An exposed protein surface that mixes aromatic rings, acidic side chains and backbone polar groups poses a chemical problem: a binder must cover the greasy parts while making up for the water it strips from the polar ones. Our example is an OB-fold nucleic acid binding domain-containing protein from Pseudomonadota, and the binder is a nanobody.

Target sequence: MVPSLAHHANSAYDREKSISVSGTVTRWQFINPHAGIWLSVTDEAGNTQEWAGEFQSIQDLYRFFQWNKDTFQPGDEVTLIGSPDRRPGHYSLWTSRVVFADGSEVDVRNTPE

Starting nanobody: QVQLQESGGGLVQAGGSLRLSCAKSGRTGGINAMGWFRQAPGKEREFVAAIRLYDGSTNYADSVKGRFTILRDKGMNTAYLQMNSLEPEDTAVYYCAATRSTSAGEESFKFWGQGTQVTVSS

Co-folded model of the target and the binder:
Amino acid sequence: MVPSLAHHANSAYDREKSISVSGTVTRWQFINPHAGIWLSVTDEAGNTQEWAGEFQSIQDLYRFFQWNKDTFQPGDEVTLIGSPDRRPGHYSLWTSRVVFADGSEVDVRNTPE
Amino acid sequence: QVQLQESGGGLVQAGGSLRLSCAKSGRTGGINAMGWFRQAPGKEREFVAAIRLYDGSTNYADSVKGRFTILRDKGMNTAYLQMNSLEPEDTAVYYCAATRSTSAGEESFKFWGQGTQVTVSS
Repeated sequence: MVPSLAHHANSAYDREKSISVSGTVTRWQFINPHAGIWLSVTDEAGNTQEWAGEFQSIQDLYRFFQWNKDTFQPGDEVTLIGSPDRRPGHYSLWTSRVVFADGSEVDVRNTPE
Repeated sequence: QVQLQESGGGLVQAGGSLRLSCAKSGRTGGINAMGWFRQAPGKEREFVAAIRLYDGSTNYADSVKGRFTILRDKGMNTAYLQMNSLEPEDTAVYYCAATRSTSAGEESFKFWGQGTQVTVSS
């Protein structure tokens, strides 16, 4: 089952928490109202769980960070840092930071300094 | 991945001008700043100039302020380094670099071109 993205960022996500989720991109969706990334996350036992990361609008992602439909592709290794969904059994987060395979870190909540 | 291609290097007499170009290609989504570094023989690589693609804001090494200008094209795929009032001390291999980061920090530049030689004769 593919986790759905939450569109109620303040109500669905626990802003008091920050988690880190690392995995392999399975899908990158660069469309409004919120861009979405899906990862396959494998634990030490080899079990996989799909996670969904929610981002802001594609206009903001393009304007401030130069992201586009090719920023991620299936097979990329990434880490997402963000606020998890409050509901037990929901594997999604509002993404605040992305770490790319090359070690680059992008804080997507903040405007560029 | 991201590819950076420099052009425009060469020989120029002191006091002259030269324009370097750097085009990014490949998977360029998420490149937010481009810059120039240089390395003279026997010296460490040093920062020259950078431009944020989002707003065009610039930063320069003190040694080149007032003489060099970094520019971007409208499509944000190319950065230029206009070098005026060149001095023999500007002789170096010039490297184009790029980063995904919006935060300043020369170490954040993860993508590098192969370099282009600039030689300033007296």

All structures and binding changes here come from computational predictions, not measurements. Numbering runs sequentially along each chain, without an antibody scheme, and residues belong to the binder unless marked as the target's. Each step modifies the best design so far and is compared with it.

## Step 1: Y54D and F111I

Swapping Y54D in CDR2 and F111I in CDR3 leaves predicted binding about the same. Y54 rests against target F64 and P112, whereas aspartate only grazes target R63, F64 and Q66. Either residue at 111 just brushes target D102. The tyrosine ring seems dispensable, but neither swap is kept.

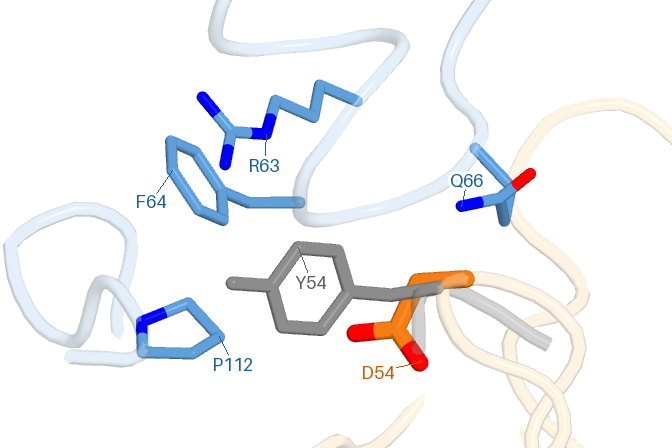
Y54D, with the old side chain gray, the new one orange, and target R63, F64, Q66 and P112 blue. In every panel, a dashed line is a polar contact in that particular model; the discussion ignores those that don't recur across predictions.

## Step 2: G30F and F111E

With G30F in CDR1 and F111E, the nanobody is predicted to bind far worse. G30 makes a backbone-to-backbone hydrogen bond with target Q66, an approach that may leave little room for a ring. The variant cannot be placed reliably, so this remains an inference.

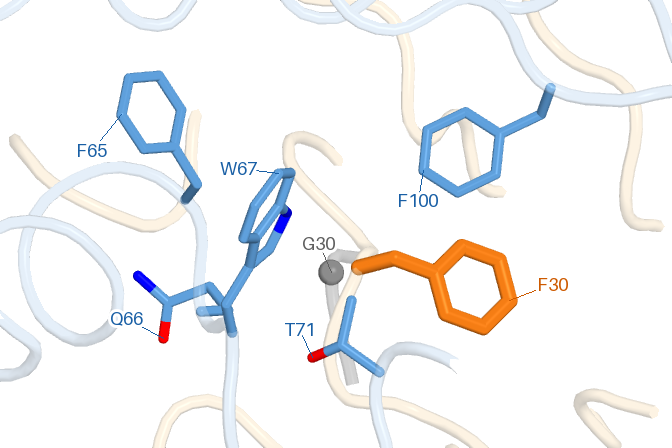
G30F near target F65, Q66 and W67.

## Step 3: G30A and F111I

G30A with F111I is computed to be strongly unfavorable. Alanine keeps the bond to target Q66 and adds packing against target W67, while I111 settles against target D102. However, R27 loses its hydrogen bond to the target D70 backbone. Since F111I was tolerated in step 1, suspicion falls on the added methyl group, which may shift CDR1.

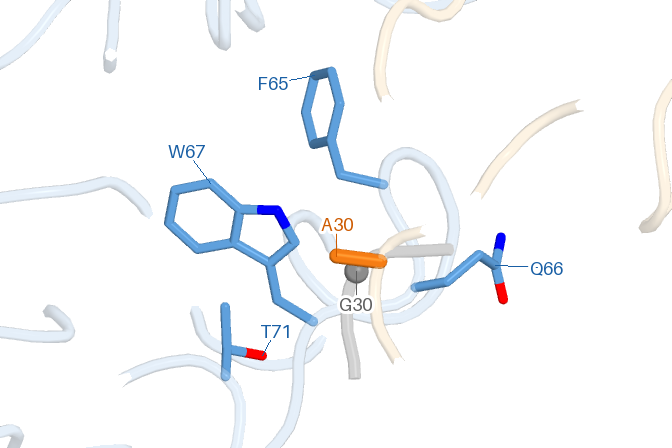
G30A beside target Q66, W67 and T71.

## Step 4: G29S and F111G

G29S in CDR1, paired with F111G, makes no appreciable difference to predicted binding. Serine turns a glancing contact into hydrogen bonds with target N68 and T71, while G111 has no stable partner. In CDR3, S101 and T102 engage the target strand at E105 and V106. Contacts lost by R27, L53 and R100 may offset these gains, and the starting design stays.

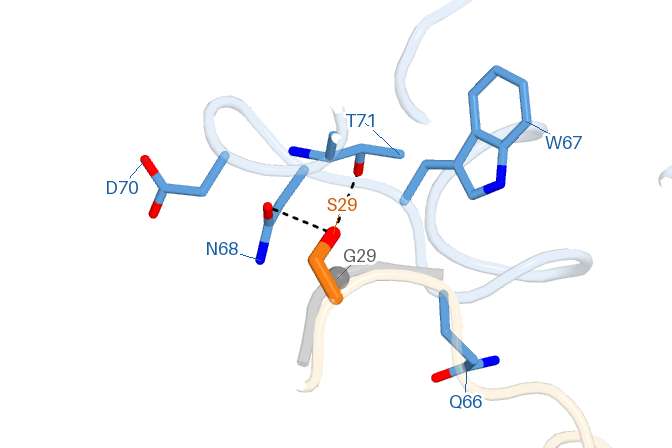
G29S near target N68 and T71.

## Step 5: R27W and F111H

The design carrying R27W in CDR1 and F111H is predicted to bind worse. R27 forms a salt bridge with target D76, hydrogen-bonds to the backbone of target D70 and T71, and lies against target Q73. Tryptophan merely leans on target D70. Position 111 stays peripheral, so losing arginine's polar network is the likelier cause.

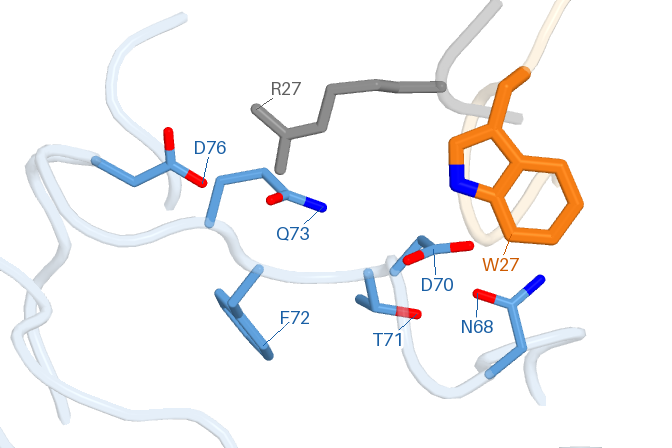
R27W among target D70, T71, Q73 and D76.

## Step 6: G30N and T102D

Combining G30N with T102D is computed to be highly unfavorable. Originally G30 bonds to target Q66 and T102 contacts target F65, but the variant has no trustworthy pose. Crowding at 30 and a charge beside an aromatic ring are both plausible costs.

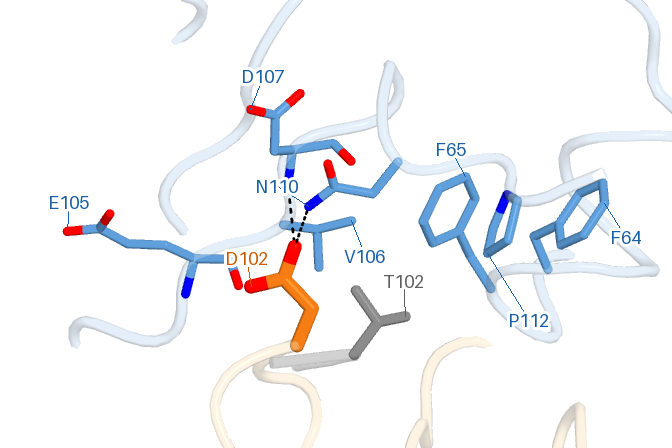
T102D near target F65, E105, V106 and D107.

## Step 7: R27Y and R100T

R27Y and R100T together make predicted binding worse. R100 normally pairs with target D102 and lies along target F100 and S104. Without the two arginines, the nanobody adopts a different pose, with Y27 hydrogen-bonding to target S22 and T100 to target E44. The salt bridges may therefore help set its position.

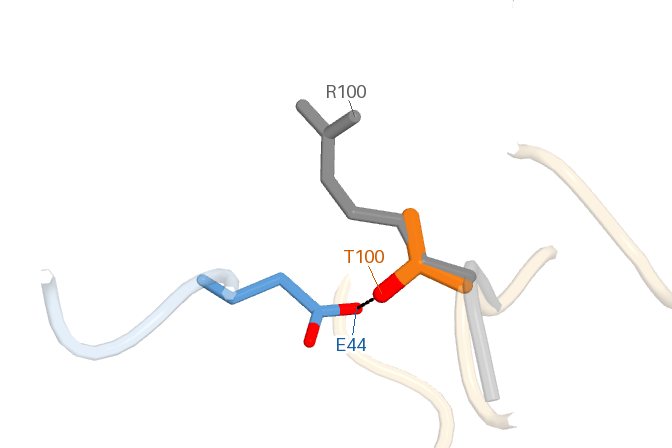
R100T near target E44, with the old binder overlaid on the new pose.

## Step 8: Y54F and R100Y

The pair Y54F and R100Y is computed to be unfavorable. F54 still covers target F64, trading target P112 for R63. Y100 retains contact with target F100, but a neutral ring cannot form the salt bridge to target D102, which may be the main loss.

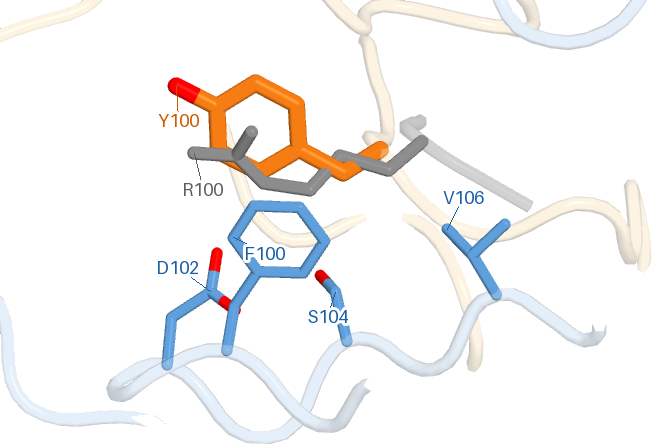
R100Y beside target F100, D102 and S104.

## Step 9: G30N and T102G

Predicted binding is far worse with G30N and T102G. Glycine removes the side chain that met target F65, and no dependable pose emerges. Because this outcome matches step 6 without adding a charge, the shared G30N is suspect, although both variants also lose threonine.

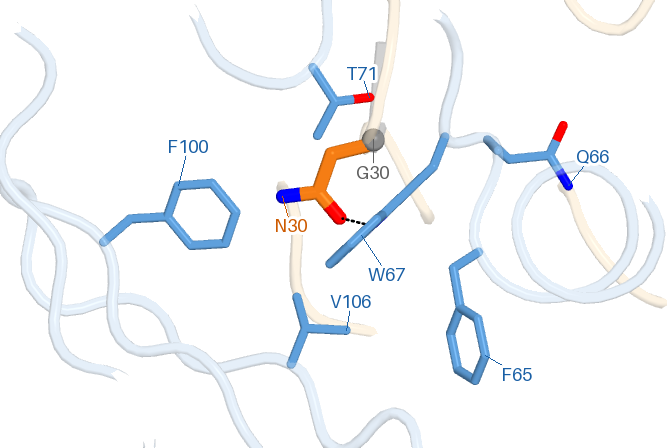
G30N near target Q66, W67 and T71.

## Step 10: G30E and Y54H

G30E plus Y54H is predicted to bind much worse. The swaps alter the partners of target Q66 and F64, but the modelled complex is too uncertain to interpret. Glutamate may be both too large and too costly to desolvate where glycine sat.

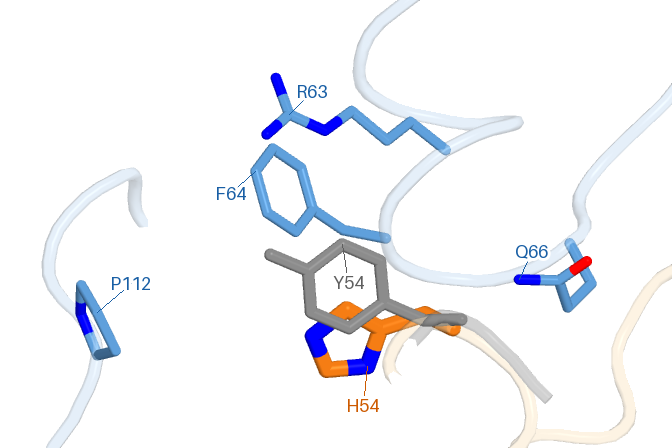
Y54H near target R63, F64 and P112.

## Step 11: N32Y and R52H

N32Y in CDR1 and R52H in CDR2 are computed to be favorable, and both are carried forward. N32 only skimmed target F64, F65 and Q66, whereas tyrosine packs against target F65. S101 and T102 also gain hydrogen bonds to the target E105 backbone, and T102 meets target V106. Neither residue at 52 makes a steady contact, so covering the aromatic ring is the simplest explanation, though the swaps are not separated.

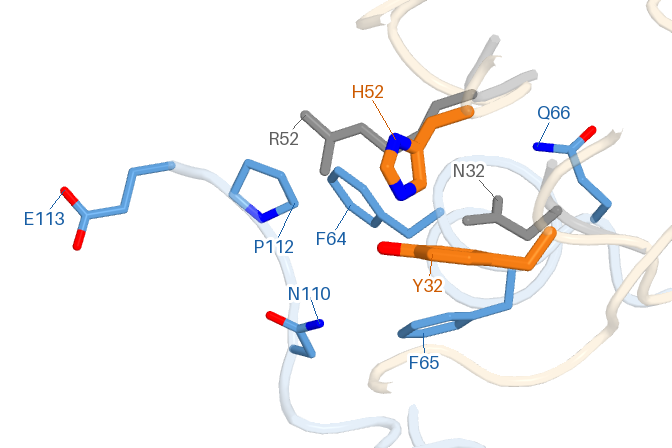
N32Y and R52H, with target F64, F65 and Q66.

## Step 12: Y32L and Y54I

With Y32L and Y54I, the nanobody is predicted to bind better, and it becomes the best design so far. Leucine maintains packing against target F65, while isoleucine keeps target F64 and exchanges target P112 for Q66. R100 gains a hydrogen bond to target S104 as K110 loses one to the target D102 backbone. Branched aliphatic groups may fit these rings more comfortably than tyrosines do.

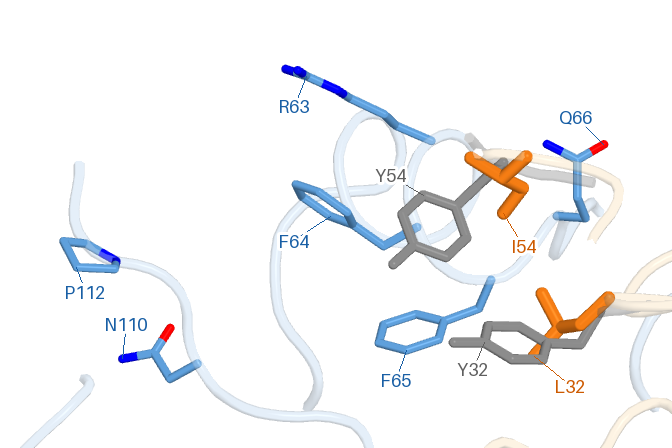
Y54I and Y32L beside target F64, F65 and Q66.

## Step 13: T102D and K110G

The CDR3 swaps T102D and K110G are computed to be very unfavorable. Aspartate preserves the hydrogen bonds to the target strand but loses target F65. Glycine gives up lysine's packing against target D102 and G103, and R100 loses both its salt bridge and its hold on target S104. Either swap could unsettle the loop, and both make it more negative beside an acidic surface.

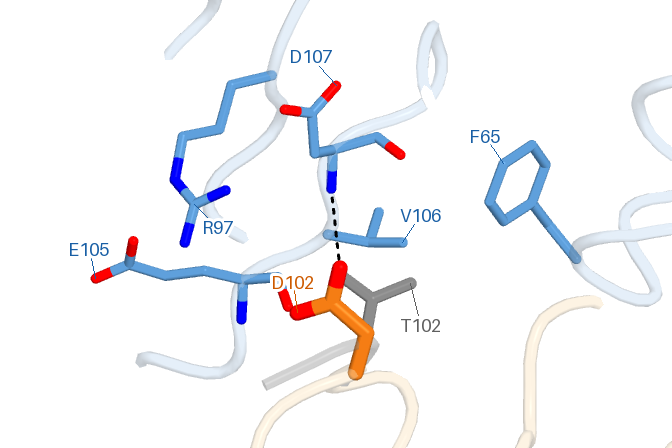
T102D among target F65, E105, V106 and D107.

## Step 14: R27K and T102F

A variant with R27K and T102F is predicted to bind far worse. It has no credible pose, so we can only reason from the old contacts. Lysine keeps the charge but lacks arginine's broad array of hydrogen bond donors, and phenylalanine may overfill threonine's place by target F65 and V106.

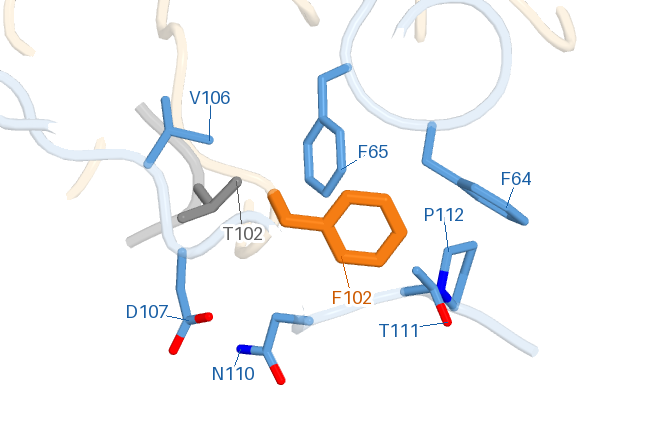
T102F near target F64, F65 and V106.

## Step 15: I31V and I54V

Trimming two side chains, I31V in CDR1 and I54V, is computed to be roughly neutral. Position 31 still only brushes target Q66. V54 keeps its packing there but loses target F64, so that contact appears not to be essential. Both isoleucines stay.

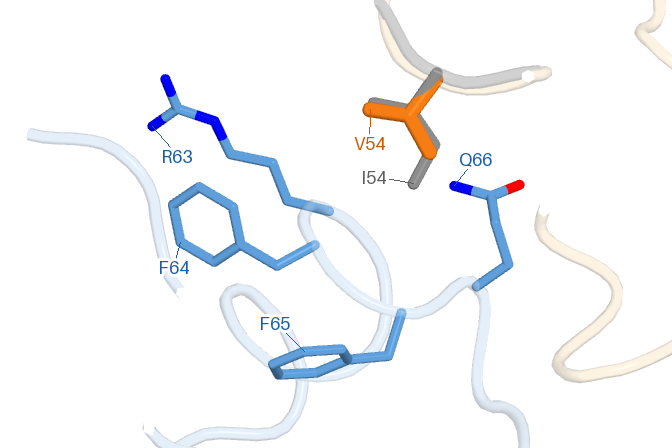
I54V beside target F64 and Q66.

## Step 16: G29T and G30R

G29T with G30R makes predicted binding much worse. T29 remains marginal, while R30 gives up the backbone bond with target Q66 and engages target T71. R27 loses its contacts with target D70, T71 and Q73, suggesting that the new arginine displaces the existing one.

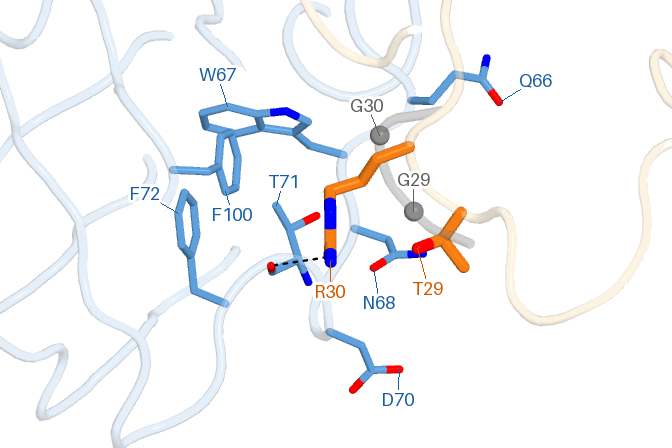
G30R and G29T near target Q66, N68, D70 and T71.

## Step 17: L32N and I54Y

Restoring two starting residues through L32N and I54Y is computed to be strongly unfavorable. Asparagine bonds to the target F64 backbone instead of covering target F65, and tyrosine contacts target R63, F64 and P112. CDR3 loses hydrogen bonds to target S104 and E105. H52 is still present, so it does not sustain the predicted improvement alone.

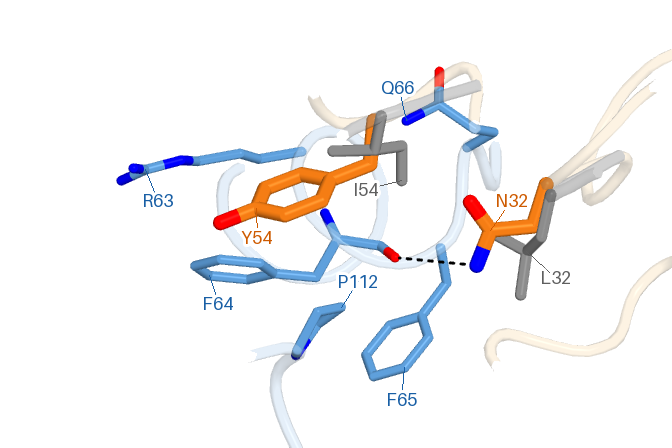
I54Y and L32N near target R63, F64, F65 and P112.

## The resulting design

The best design overall comes from step 12. It carries N32L, R52H and Y54I, has a confidently modelled interface, and is predicted to bind far better than the start.

Final nanobody: QVQLQESGGGLVQAGGSLRLSCAKSGRTGGILAMGWFRQAPGKEREFVAAIHLIDGSTNYADSVKGRFTILRDKGMNTAYLQMNSLEPEDTAVYYCAATRSTSAGEESFKFWGQGTQVTVSS

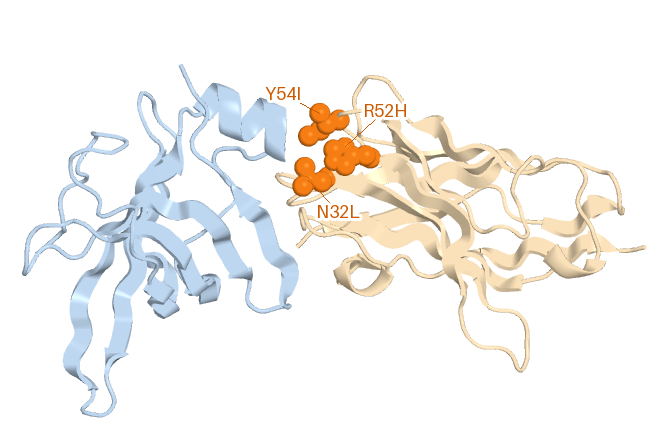
The final complex, with the target pale blue, the binder pale orange, and the N32L, R52H and Y54I side chains as orange spheres.

For this target, the predictions favor hydrophobic cover over its F64 and F65, best supplied here by L32 and I54 together, with valine tolerated at 54. They also favor two arginines: R27 for target D76 and the nearby loop backbone, and R100 for target F100, D102 and S104. S101 and a compact, neutral T102 line the target strand, although those contacts also appear in variants that do not improve. K110 rests against target D102 and G103.

Position 30 is best left as glycine, bonded to the target Q66 backbone, since every variant replacing it is predicted to bind far worse. Because the swaps came in pairs, individual roles remain inferences. With that caution, the predictions argue against any side chain at 30, aromatic replacements for the two arginines, a return to asparagine at 32, and an acidic, bulky or absent side chain at 102.